# Antibody substitutions against sporulation initiation phosphotransferase F

The target is sporulation initiation phosphotransferase F from Myxococcales, possibly a single domain of it: MKVLIADDEPRIAKSLARIIESYGYEPTLARDGLEAWELFAEDPQIWGLVITDIRMPKLDGVALVKRIRACGSDIRVVFISGHGEVPDVEGVAPAMFLAKPFRRAQLLDALNGI

Starting antibody Fv, with heavy chain (HC) and light chain (LC) each numbered sequentially: VH: QVQLQESGPGLVAPSQSLSITCTVSGFSLSDYGMNWVRQPPGKGLEWLGMIFRSGNTHYNSALKSRLSISKDNSKSQVFLKMNSLHTDDTARYYCARNERNLIAYWGQGTTLTVSS VL: DIVLTQSPASLSASVGETVTITCRASGNLYGTVAWYQQKQGKSPQLLVYSTYYLEDGVPSRFSGSGSGTQYSLKINSLQPEDFGSYYCQHNLVFPRTFGGGTKLEIK

Backbone model:
Amino acid sequence: MKVLIADDEPRIAKSLARIIESYGYEPTLARDGLEAWELFAEDPQIWGLVITDIRMPKLDGVALVKRIRACGSDIRVVFISGHGEVPDVEGVAPAMFLAKPFRRAQLLDALNGI
Amino acid sequence: QVQLQESGPGLVAPSQSLSITCTVSGFSLSDYGMNWVRQPPGKGLEWLGMIFRSGNTHYNSALKSRLSISKDNSKSQVFLKMNSLHTDDTARYYCARNERNLIAYWGQGTTLTVSS
Amino acid sequence: DIVLTQSPASLSASVGETVTITCRASGNLYGTVAWYQQKQGKSPQLLVYSTYYLEDGVPSRFSGSGSGTQYSLKINSLQPEDFGSYYCQHNLVFPRTFGGGTKLEIK
């Protein structure tokens, strides 16, 4: 399964990629929401999951997912939220939230609930 | 160096079919999608369609029944075919590389005149 | 299909002036708007993508803005090389569509 990971923090992005790879999935990293949108929109049907940070440069995670929903995709989304972040996310369902810091097991629970 | 060159018949009679070839170099069609855009004389740009790296296609809704886009990766060629030509199909036809879901690298275009 | 209505259709301006071209969409574009410049006798060139971002090599006197259904291209301190036609385009869904264009002429 191809997984798009959008996070502007390299340490977190690499950690997510390792976990995704260990489950036999194929991660693709994007450094911000605009890069993630460009990768997604090039061929929307190849993706099985989007994992995105909420705060990112150029295009934030909520704006990214709103574009994805506007083009007709119901792909499952996991938001990675920082401390105190409470997104007002009308129009982004279906979506799950995973608070930072998170453990490997919490990410697994989010993936299994898809 | 990225290059795109369109070639076509130049002049075609109404009701006939068009085939325009876009020959590319400096990149692989297995790595990039391609767009077709036309521009009638003195008028604006009209998106005709595109072909993804995978070979999947999308077309302009008004022209879909008359258009076909295909490619041959081994020959580095993309093809635009259009049936049932009308004088309103007179235009400059461009191929262009899809880049970040945008139309970033354009050929010089080739002119098609549809006239008796 | 999303229809893009571009205004004005033509515009005369002097070197050094600031001009604004607008693009109205028939539906929310979520910022997926690009702007192209076409000089007479030439192929179009990408200027701006995702509403705000300049393609490499595009001068900073160009800027894009907008949201929802309303988008604009602004050219500050117009230069002789800026005269030509300008097109907005969306890349949210298929089919892609262009605005009708704006011809920018030297006064």

All structures and binding outcomes here are computed rather than measured.

## 1. HC R53G + LC Y30F

HC R53, in CDR-H2, has no steady target contact. LC Y30, in CDR-L1, rests against target K66 and A70 and hydrogen-bonds to R67 through its backbone. What happens when the arginine side chain and tyrosine hydroxyl are removed?

Result: The mutant ranks far lower than the starting design, which remains the running best. No reliable pose emerges, and the two substitutions cannot be judged separately.

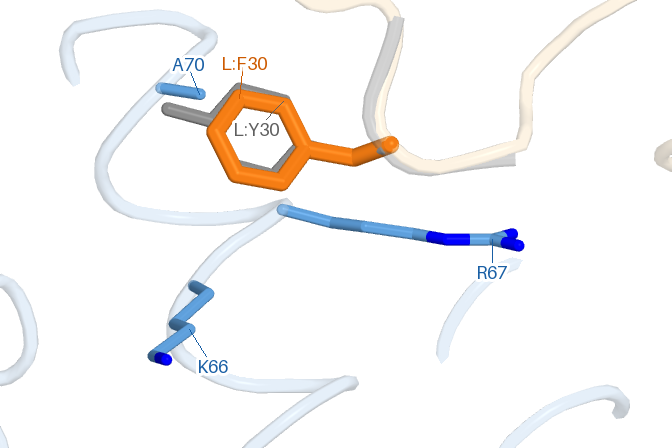
LC Y30F beside target K66, R67 and A70, with the old side chain gray, the new one orange and target residues blue. Dashes in these pictures mark polar contacts in a single prediction; the description keeps to bonds found in a majority of the models.

## 2. HC N98D

HC N98, in CDR-H3, only grazes target E42. How does a similarly sized but negative side chain fare?

Result: Predicted affinity falls sharply, and the antibody cannot be placed with confidence. Aspartate probably repels E42, and it lacks the amide that lets asparagine donate a hydrogen bond.

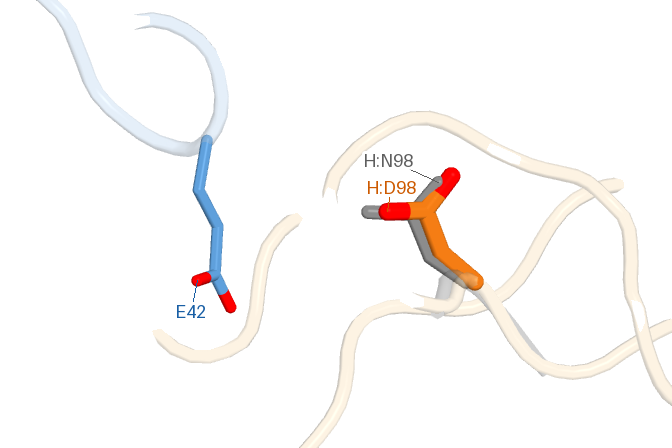
HC N98D near target E42, overlaid on the earlier pose.

## 3. HC R53Y

HC R53 holds no lasting contact with the target. What does an aromatic ring do in its place?

Result: The mutant is much less likely to bind, by the model, and has no dependable pose. Direct contacts do not explain this, though the lost positive charge may matter near the acidic target residues E42 and D43.

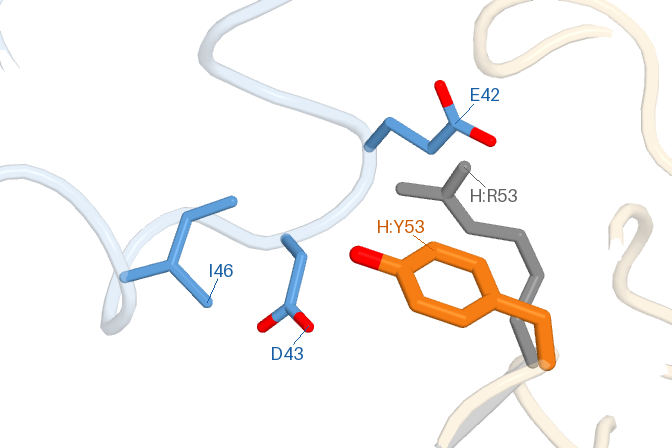
HC R53Y with target E42, D43 and I46, overlaid on the earlier pose.

## 4. LC Y53F + LC V93K

LC Y53, in CDR-L2, lies against target L34 and K58 and hydrogen-bonds to the K58 backbone. LC V93, in CDR-L3, touches target C71. What follows from dropping the hydroxyl and adding a lysine?

Result: The pair ranks higher and becomes the running best. LC F53 loses the hydrogen bond but still meets L34 and K58, suggesting that the ring is what counts. LC K93 keeps the C71 contact, perhaps through its hydrocarbon stem. Neither substitution can be credited alone.

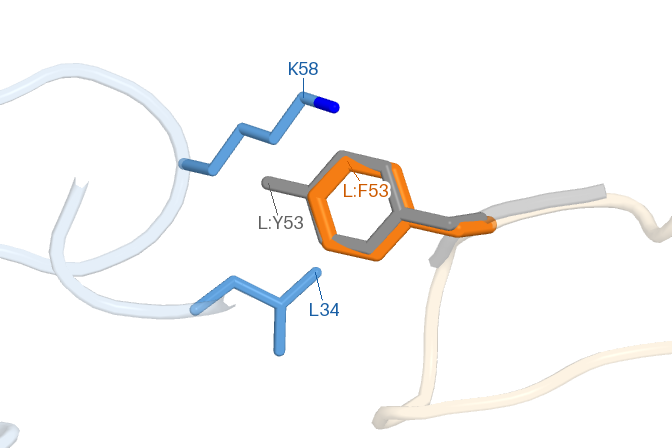
LC Y53F beside target L34 and K58.

## 5. HC F52R + LC Y30E

In the running best, HC F52 of CDR-H2 sits against target E42 and D43, while LC Y30 contacts K66, R67 and A70. How does swapping both rings for charges opposite to their neighbors turn out?

Result: The substitutions are predicted to destabilize the complex severely, leaving no trustworthy pose. Complementary charges may not make up for lost ring packing, but either change could be responsible.

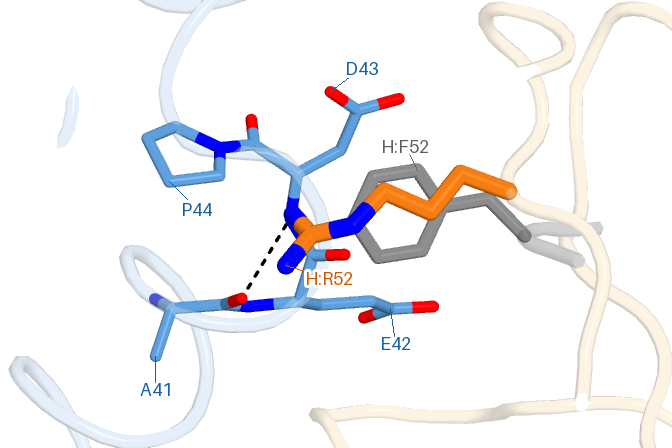
HC F52R with target A41, E42, D43 and P44.

## 6. LC T32L + LC N91K

LC T32, in CDR-L1, nestles against target W37 and R67, and LC N91, in CDR-L3, brushes W37. What is the effect of lengthening both side chains?

Result: This mutant ranks far below the running best, with no convincing placement. Leucine may crowd the site, or lysine may bring a positive charge too close to R67.

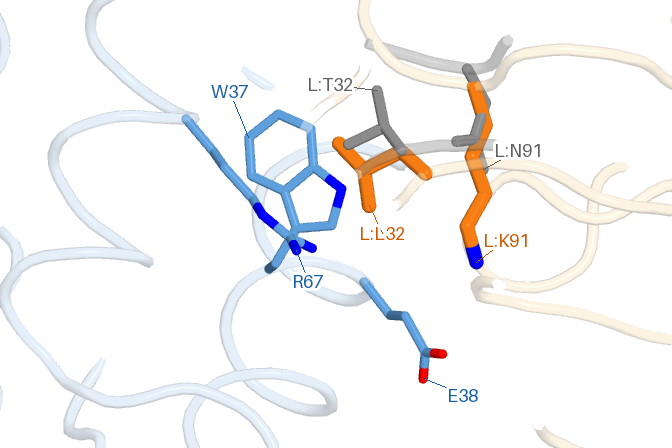
LC T32L and LC N91K near target W37, E38 and R67.

## 7. HC R100P + HC N101Q

In CDR-H3, HC R100 leans on target E38 and HC N101 on A41, both in a helix. How does the loop respond to a proline and a longer amide?

Result: Predicted affinity drops steeply, and the binding pose is uncertain. Proline removes a positive charge beside E38 and constrains the backbone, while glutamine needs more room. Any of these effects could contribute.

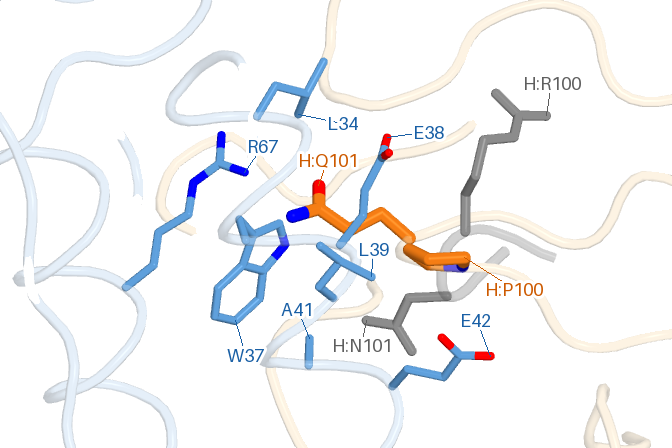
HC R100P and HC N101Q, overlaid on the earlier pose, with target residues including E38, A41 and E42.

## 8. LC L92G + LC K93F

These CDR-L3 neighbors meet a target helix, LC L92 at A70 and LC K93 at C71. What happens if one loses its side chain and the other gains a ring?

Result: By the model, binding becomes far less likely, and no firm pose is found. Glycine may leave a gap and loosen the loop, or phenylalanine may fit poorly beside C71.

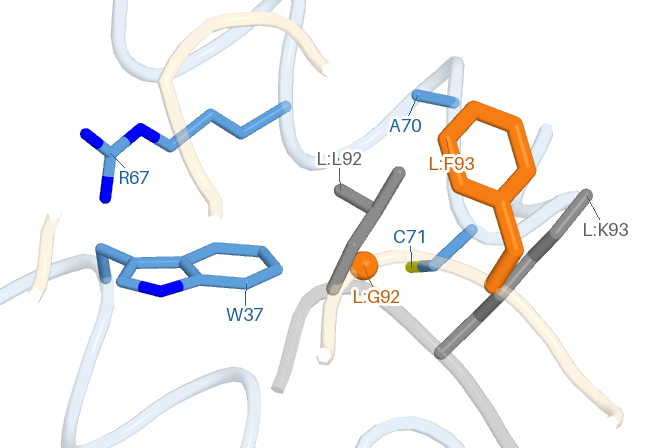
LC L92G and LC K93F with target W37, R67, A70 and C71.

## 9. LC T32S

LC T32 presses against target W37 and R67. What difference does removing its methyl group make?

Result: The mutant ranks lower. Serine only skims W37 and R67, and new contacts from LC S50 to target L34 and from LC L92 to R67 do not compensate. The methyl group probably fills useful space.

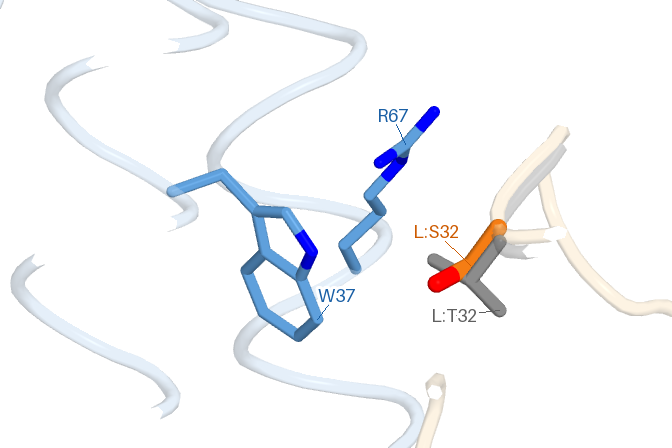
LC T32S beside target W37 and R67.

## 10. LC G31W

LC G31, in CDR-L1, makes only glancing contact with target R67. How does the largest side chain compare with none?

Result: Tryptophan is predicted to destabilize the complex greatly, and the model settles on no clear pose. The ring may not fit, or the loop may need a backbone shape that favors glycine.

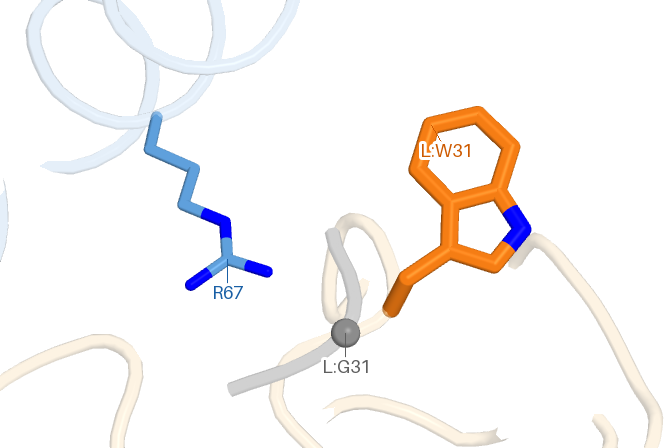
LC G31W next to target R67.

## 11. LC T32Y + LC S50P

LC T32 contacts target W37 and R67, and LC S50, in CDR-L2, hydrogen-bonds to that same arginine. What do a tyrosine and a proline do here?

Result: The pair ranks much lower and yields no credible pose. Proline lacks serine's hydrogen-bonding hydroxyl, and tyrosine may be too bulky, so either could disturb the fit around R67.

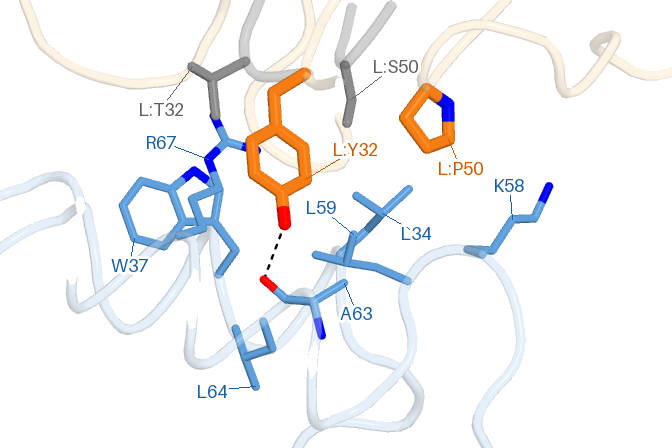
LC T32Y and LC S50P among target residues including L34, W37 and R67.

## 12. HC Y32H + HC F52R

HC Y32, in CDR-H1, makes no consistent target contact, while HC F52 lies against target E42 and D43. How do histidine and arginine fare in these positions?

Result: Predicted affinity rises, and this mutant takes over as the running best. HC R52 hydrogen-bonds to the E42 backbone, and its charge plausibly suits this acidic patch. HC H32 still has no steady contact, though an indirect contribution is possible. Arginine's acceptance here suggests that LC Y30E was the liability in mutant 5, although the mutants also differ at HC 32.

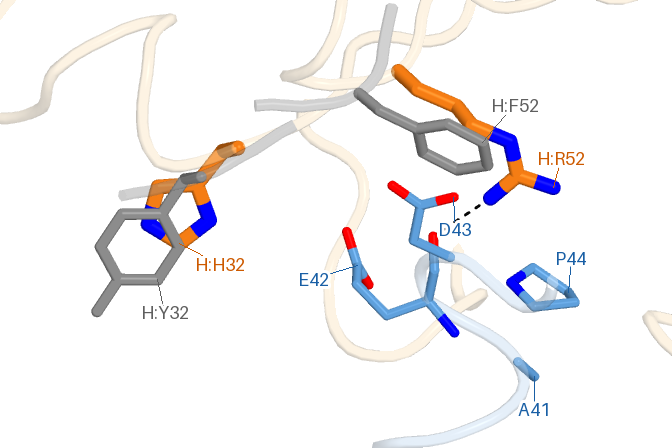
HC F52R and HC Y32H, with target A41, E42, D43 and P44.

## 13. LC T32I

LC T32 still sits against target W37 and R67. What comes of a larger, nonpolar side chain that branches at the same carbon?

Result: The model makes this mutant less likely to bind. Isoleucine keeps both contacts and HC R53 gains a salt bridge to target D43, but LC K93 loses touch with C71. The extra length may nudge the antibody out of position.

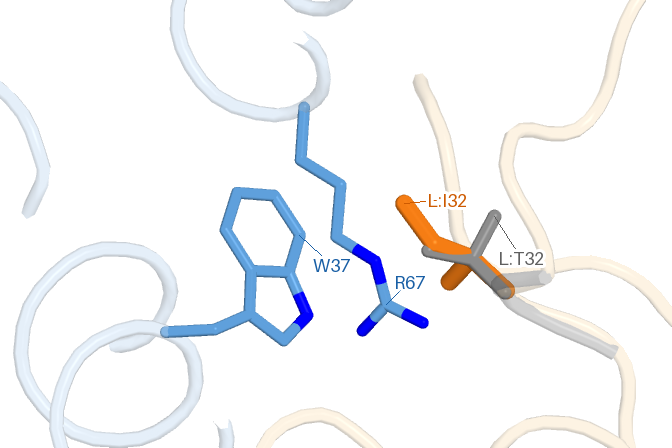
LC T32I against target W37 and R67.

## 14. HC R100S + HC N101D

HC R100 contacts target E38, and HC N101 contacts A41. What happens with a small polar residue and an acid in their places?

Result: The mutant falls far down the ranking, without a well-defined pose. Together the substitutions make CDR-H3 more negative beside target E38 and E42, so repulsion is a likely cause.

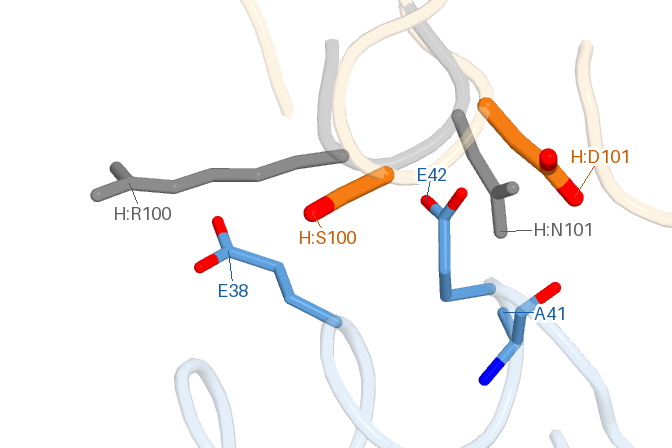
HC R100S and HC N101D with target E38, A41 and E42, overlaid on the earlier pose.

## 15. LC T32V

LC T32 meets target W37 and R67 with a side chain bearing one methyl and one hydroxyl. What if that hydroxyl becomes a second methyl?

Result: Valine is predicted to stabilize the complex, giving a new running best. It retains both contacts, while HC N98 and the HC N101 backbone gain hydrogen bonds to target E42. Since serine and isoleucine each ranked lower, the site appears to favor threonine's size and shape with a less polar surface.

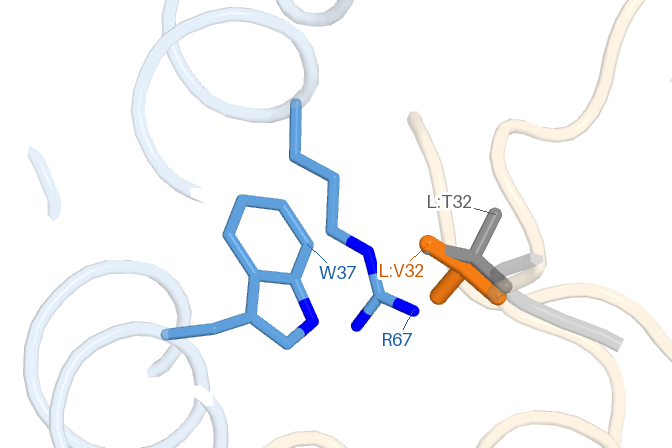
LC T32V against target W37 and R67.

## 16. HC R53Y + LC F53Y

In the running best, HC R53 forms a salt bridge with target D43, and LC F53 rests on L34 and K58. How does tyrosine at both positions compare?

Result: Predicted affinity falls a long way. HC Y53 touches D43 without the salt bridge, and LC Y53 keeps L34 but loses K58. A new salt bridge from HC R100 to target E38 does not offset this. Mutant 3 points to HC R53Y as a likely cause, though LC F53Y may add to the loss.

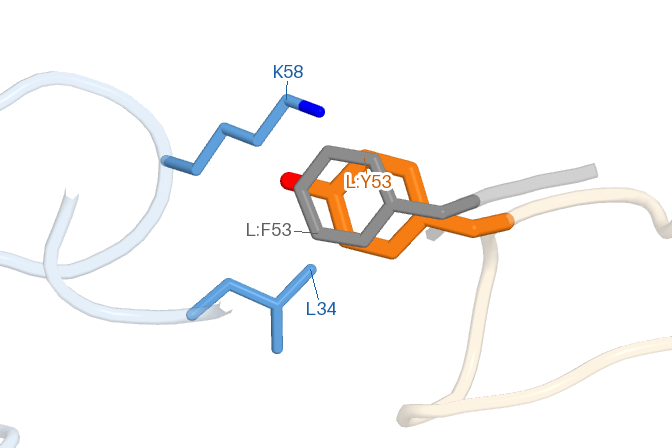
LC F53Y with target L34 and K58.

## The overall best design

Mutant 15 is the overall best, carrying HC Y32H + HC F52R + LC T32V + LC Y53F + LC V93K. It ranks far above the starting design, and its predicted interface is moderately confident.

Final sequence: VH: QVQLQESGPGLVAPSQSLSITCTVSGFSLSDHGMNWVRQPPGKGLEWLGMIRRSGNTHYNSALKSRLSISKDNSKSQVFLKMNSLHTDDTARYYCARNERNLIAYWGQGTTLTVSS VL: DIVLTQSPASLSASVGETVTITCRASGNLYGVVAWYQQKQGKSPQLLVYSTYFLEDGVPSRFSGSGSGTQYSLKINSLQPEDFGSYYCQHNLKFPRTFGGGTKLEIK

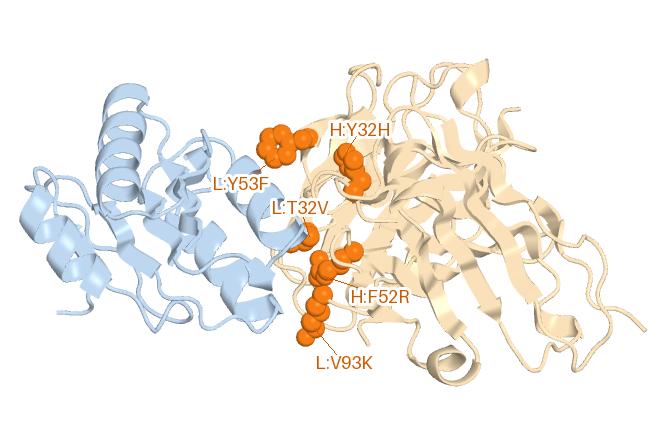
The whole final complex, with the target pale blue, the binder pale orange and side chains that differ from the start as orange spheres.

## What this target wants from a binder

Facing target E38, E42 and D43, the predictions favor positive charges and hydrogen-bond donors. HC R52 bonds to the E42 backbone, HC R53 pairs with D43, and HC R100 lies against E38. HC N98 and the HC N101 backbone both bond to E42. Avoid adding acids to CDR-H3 or giving up HC R53.

Against target W37 and R67, the predictions favor a compact, branched, nonpolar residue at LC 32, with valine the best tried. Keep glycine at LC 31.

The other favored contacts rest on paired substitutions, so their individual importance is less certain. They are tyrosine at LC 30 against target K66 and A70, serine at LC 50 bonding to R67, phenylalanine at LC 53 on L34 and K58, leucine at LC 92 on A70, and lysine at LC 93 on C71. The predictions argue against extra bulk at LC 31 or 32 and, more tentatively, against proline at HC 100 or LC 50.